Biochemist: Which surface of this bacterial anti-sigma factor antagonist does the nanobody cover?

Target: MGAILNTTAFVSDKVQTNGDISVIKVKGYLDATTSEELDSKIDEMLKAKHFNIIVDLHEVEYVSSMGWGVFLSKIRDVRMNDGDLKLARMQPDVYEVYRVLEFELFLKSYDTLAEAIAGFSRNGHAIS

Starting nanobody: QVQLVESGGGLVQAGGSLRLSCAASGSTFSIFMMGWYRQAPGKQRDFLAVILDNGIPMYADSVKGRFTISRDNAKNTAYLQMNSLKVEDTAVYYCAAVQLKRGAYKYWGQGTQVTVSS

A model of the two together, with the target as the first chain:
Amino acid sequence: MGAILNTTAFVSDKVQTNGDISVIKVKGYLDATTSEELDSKIDEMLKAKHFNIIVDLHEVEYVSSMGWGVFLSKIRDVRMNDGDLKLARMQPDVYEVYRVLEFELFLKSYDTLAEAIAGFSRNGHAIS
Amino acid sequence: QVQLVESGGGLVQAGGSLRLSCAASGSTFSIFMMGWYRQAPGKQRDFLAVILDNGIPMYADSVKGRFTISRDNAKNTAYLQMNSLKVEDTAVYYCAAVQLKRGAYKYWGQGTQVTVSS
């Protein structure tokens, strides 16, 4: 069982950002193999200068340590380019891991895509 | 269930170093993420570092650059190398093991005291 990755560039007319917001939709399980696919997809986006990234986890039932490792390793590069990597719509079991391991110290998470997009607002200052 | 025993704590002068160990038994060590936490008197337990089962480490900003987490799966042991210690690092240090099976289960050790004198 692998994950299916889809990418959508997203621009909000009501949110002032320095660039497009890209949404990566993931489905299924982020195991060792599908995590490598996600890692490569994020690398492609960074090479294309897309530094405002939301990973939509609404259809993800499980994230392995490899999957968490992708998020934790990539956010440094993204933030060095004045962007952010935000998580959205985690299912309860995935959110429990996020909370128990205190990953909120490193990664921001939102209940909805709208809230995640709003997190790139210049009115909320670029650091969020 | 997994049992965790910390060791390596003690008294050290500011600027010094200590290496903490967390020995695990009772379950397969390689499936756990391993973390280190500390609790100073009258304060909440603070996260310090985690090392994933694939060896990727992450650190709290307060200890980044001074502390290094590592693991040796053959010895069922996680380590915390603490350098450039400060009086503010005085606390009981706990290791934790986290199992990722449809949610998370966290197991705690009993703790080891670290006291940093000026």

Structural biologist: A largely helical, hydrophobic patch including the target's L72, V97, V100, L101 and F106, with polar S65 and E102 alongside. Structures and effects on binding all come from computation, not measurement. Numbering is sequential along each chain, with no antibody scheme.

Biochemist: Taking nanobody substitutions in turn, each against the best design so far, what does D53P in CDR2 do?

Structural biologist: It is predicted to be damaging. D53 hydrogen-bonds to the target's S65, which proline's side chain cannot do, and the variant has no reliable pose.

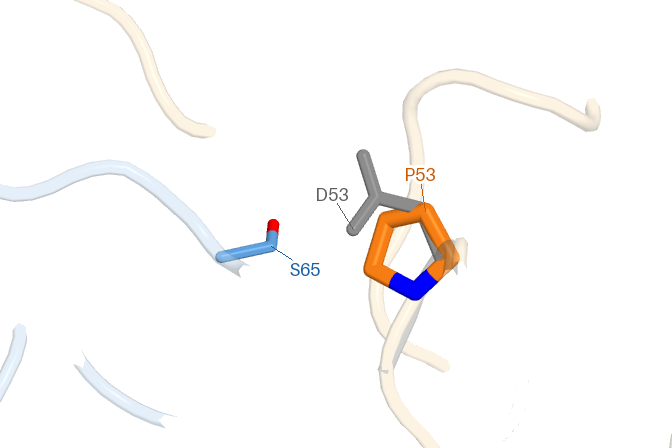
D53P beside target S65, with the old side chain gray, the new one orange and target residues blue. Each close-up shows one of several predicted models, with close polar atoms joined by dashes; the text follows the consensus of the predictions, so the two can differ.

Biochemist: And D53S+Y59N, both in CDR2?

Structural biologist: The predicted effect is negative. The pair replaces the partner of target S65 and a tyrosine that grazes target F106. With placement uncertain, neither can be singled out.

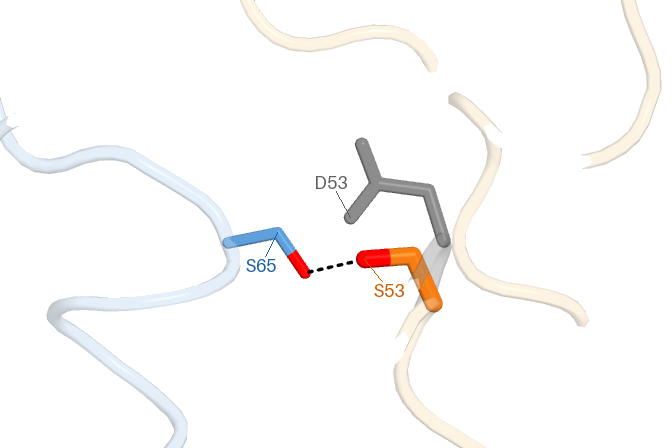
D53S beside target S65.

Biochemist: What about L52K+R102S, in CDR2 and CDR3?

Structural biologist: That variant is predicted to bind much more weakly. Both original residues only brush the target. Lysine may bring unwelcome charge near the target's L72 and F103, but there is no trustworthy pose, and R102S could contribute.

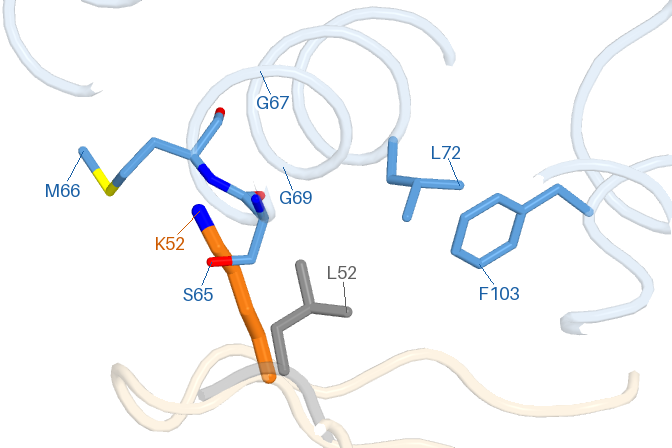
L52K, laid onto the earlier pose, near target S65, M66, G67, G69, L72 and F103.

Biochemist: How does A104P in CDR3 fare?

Structural biologist: It is predicted to be damaging. Alanine rests against the target's V97 and V100. Proline may strain the loop, though its placement is unresolved.

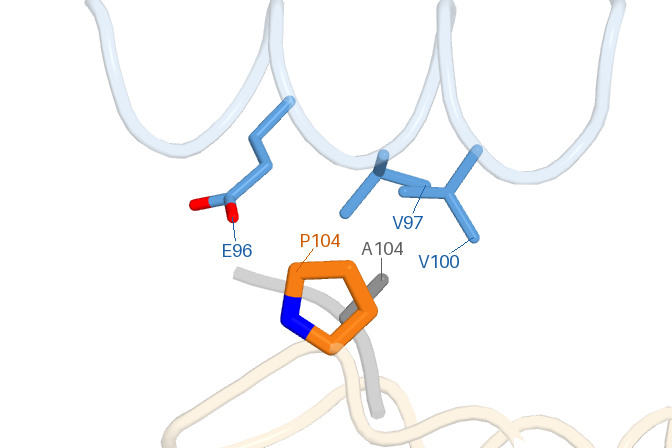
A104P near target E96, V97 and V100.

Biochemist: And D53N?

Structural biologist: The predicted effect is negative. Asparagine could in principle keep the hydrogen bond to target S65, but no dependable pose emerges to explain the loss.

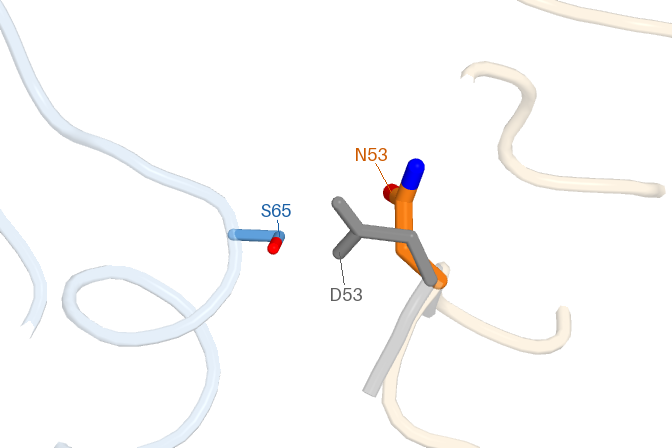
D53N beside target S65.

Biochemist: What happens with L52G?

Structural biologist: It is predicted to bind more weakly, with an uncertain pose. Although leucine only skims the target's L72 and F103, glycine may leave a gap or loosen CDR2.

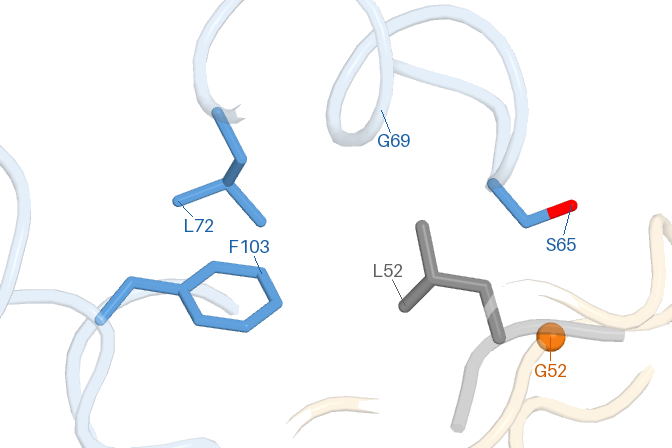
L52G near target S65, G69, L72 and F103.

Biochemist: And N54Y+G103N, in CDR2 and CDR3?

Structural biologist: The pair is predicted to be tolerated, with little change, and is not kept. Y54 retains contact with target M66 and adds a hydrogen bond to its backbone, while N103 remains peripheral. Nanobody K106 also gains a salt bridge with target E102, yet the additions bring no clear benefit.

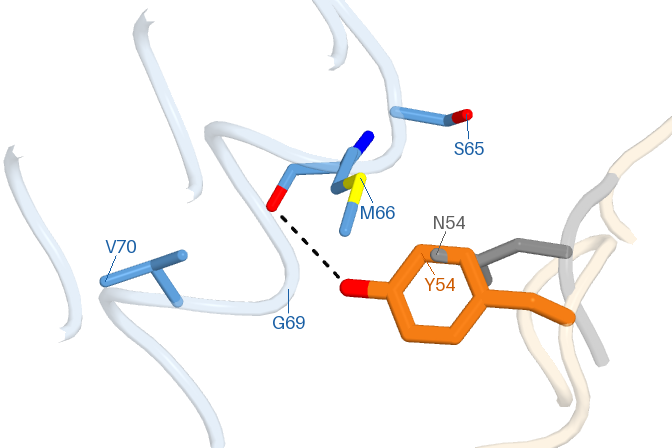
N54Y near target S65, M66, G69 and V70.

Biochemist: What does N54Q+L100I do?

Structural biologist: It is predicted to bind much more tightly and becomes the best design so far. The longer glutamine still touches target M66 and now hydrogen-bonds to the backbone of S65. In CDR3, isoleucine, branched nearer the backbone, keeps target V97 and adds Y62. Either or both could be responsible.

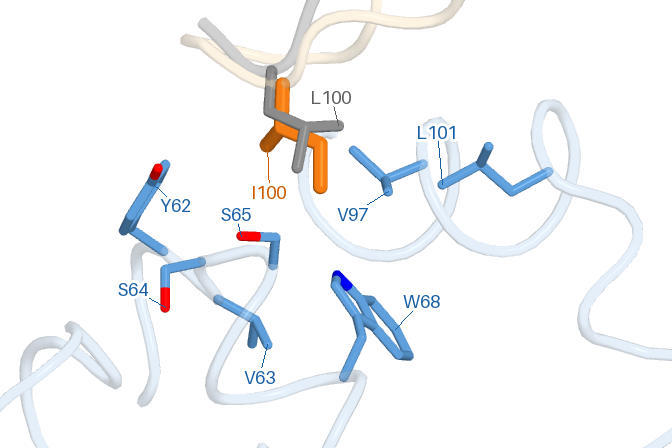
L100I near target Y62, V63, S64, S65, W68, V97 and L101.

Biochemist: On that design, what about A104K?

Structural biologist: It is predicted to be severely damaging, and no convincing pose remains. A long, charged side chain probably fits poorly where alanine meets the target's V97 and V100.

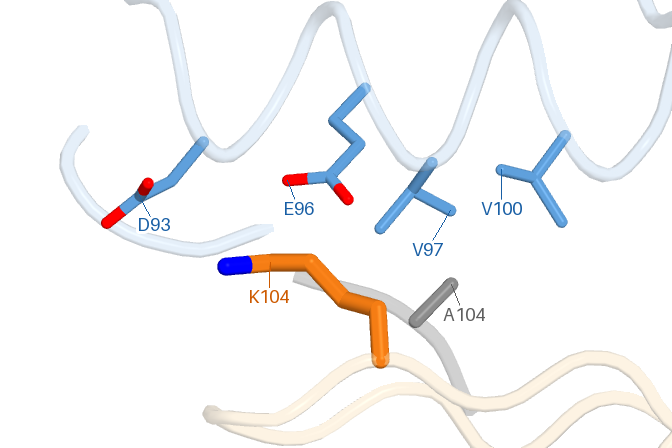
A104K near target D93, E96, V97 and V100.

Biochemist: And M33S in CDR1?

Structural biologist: The predicted effect is positive, so it carries forward. Methionine lies against the target's S65 and L101, whereas serine hardly reaches L101. However, nanobody Y37 gains a hydrogen bond to target E102, and I100 now meets L101. Removing bulk may let the neighbors settle closer.

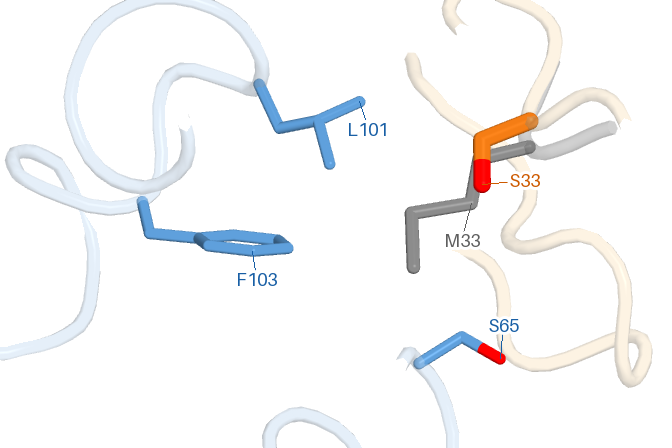
M33S near target S65, L101 and F103.

Biochemist: What does D53P do in this background?

Structural biologist: Here it is predicted to be advantageous, and it is kept. Proline trades the hydrogen bond to target S65 for close packing against it. Since the same substitution hurts the starting design, context matters: perhaps Q54 now supplies the polar anchor, leaving proline to stiffen the loop.

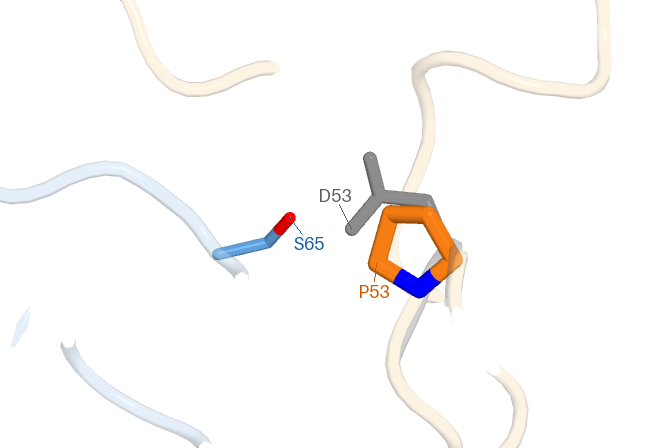
D53P beside target S65.

Biochemist: And S33M+Q54N, restoring two starting residues?

Structural biologist: The predicted effect is strongly negative. Methionine touches more than serine, including the target's W68 and F103, but the shorter N54 loses steady contact, giving up both hydrogen bonds to S65. Nanobody Y37 also loses target E102. Added bulk and lost anchoring may both matter.

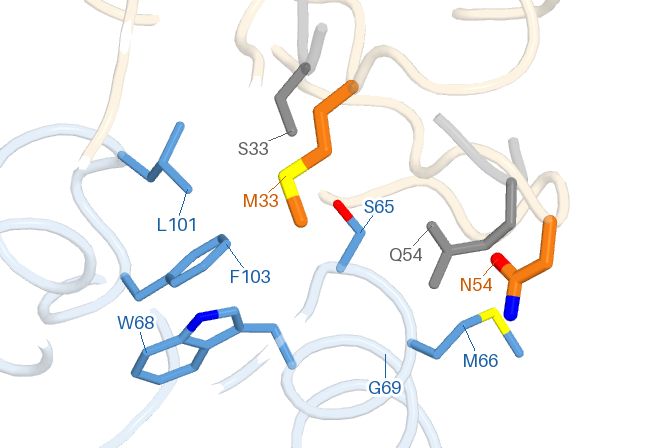
S33M+Q54N near target S65, M66, W68, G69, L101 and F103.

Biochemist: How about S33D?

Structural biologist: It is predicted to be tolerated, essentially neutral, so serine stays. Aspartate keeps contact with target L101 and hydrogen-bonds to S65, while nanobody Q54 loses one of its bonds to that serine. The exchange seems to cancel out.

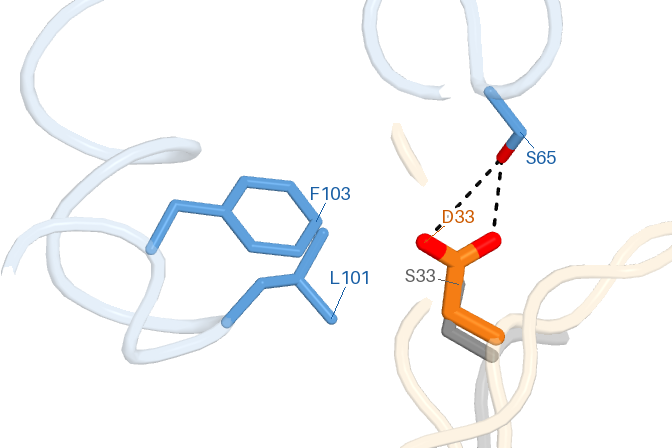
S33D near target S65, L101 and F103.

Biochemist: And S33T+I100L?

Structural biologist: That variant is predicted to bind more weakly. Threonine touches target L101 as serine does, but leucine loses the target's Y62 and V97, retaining S65 and L101. This suggests isoleucine's shape fits better, although threonine's part is not isolated.

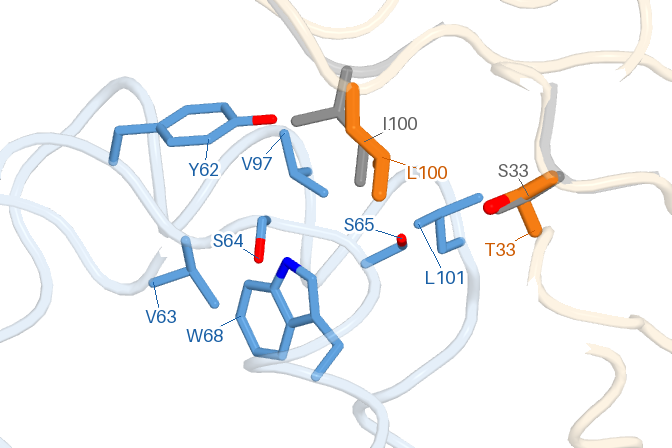
S33T+I100L near target Y62, V63, S64, S65, W68, V97 and L101.

Biochemist: What does L52R do?

Structural biologist: It is predicted to be highly damaging. Leucine by now nestles against the target's W68, L72 and F103. Arginine loses W68 and hydrogen-bonds to the backbone of S65, while nanobody P53 loses its packing there and Q54 both hydrogen bonds. It appears to displace its neighbors and bring charge into a hydrophobic site.

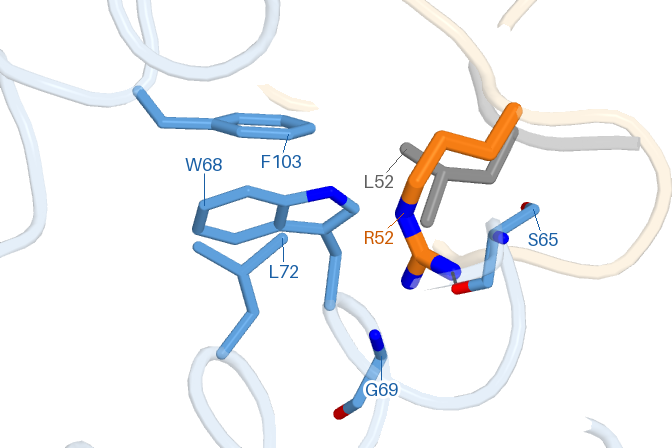
L52R near target S65, W68, G69, L72 and F103.

Biochemist: Which design comes out best overall?

Structural biologist: The one carrying M33S+D53P+N54Q+L100I, predicted to bind much more tightly than the start, with a confidently modelled interface.

Final nanobody: QVQLVESGGGLVQAGGSLRLSCAASGSTFSIFSMGWYRQAPGKQRDFLAVILPQGIPMYADSVKGRFTISRDNAKNTAYLQMNSLKVEDTAVYYCAAVQIKRGAYKYWGQGTQVTVSS

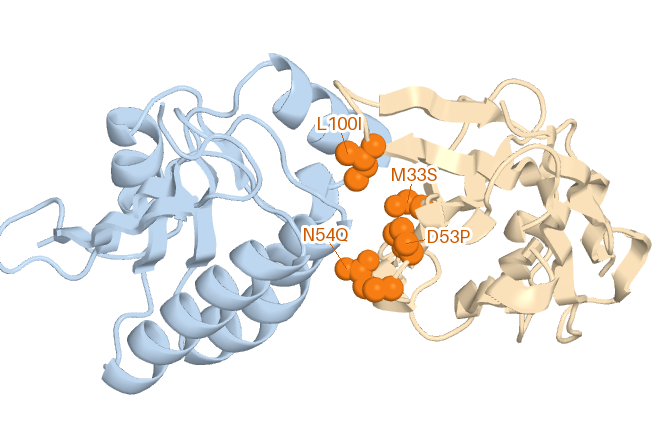
The final complex, target pale blue and nanobody pale orange, with side chains that differ from the start as orange spheres.

Biochemist: So what does this target want from a binder?

Structural biologist: The predictions favor closely fitted hydrophobic side chains: the nanobody's L52 against target W68, L72 and F103, I100 against Y62, V97 and L101, and little A104 against V97 and V100. Nanobody F47, I56, M58 and V98 complete the cover, though no trial varies them.

Polar anchors flank this core: nanobody Q54 reaches target S65, while Y37 and K106 engage target E102. Position 33 does best with serine or aspartate, and proline suits 53 only once the other substitutions are present. The predictions argue against long, positive side chains at 52 or 104, glycine at 52, proline at 104, and new hydrogen bonds that come at the expense of a neighbor's.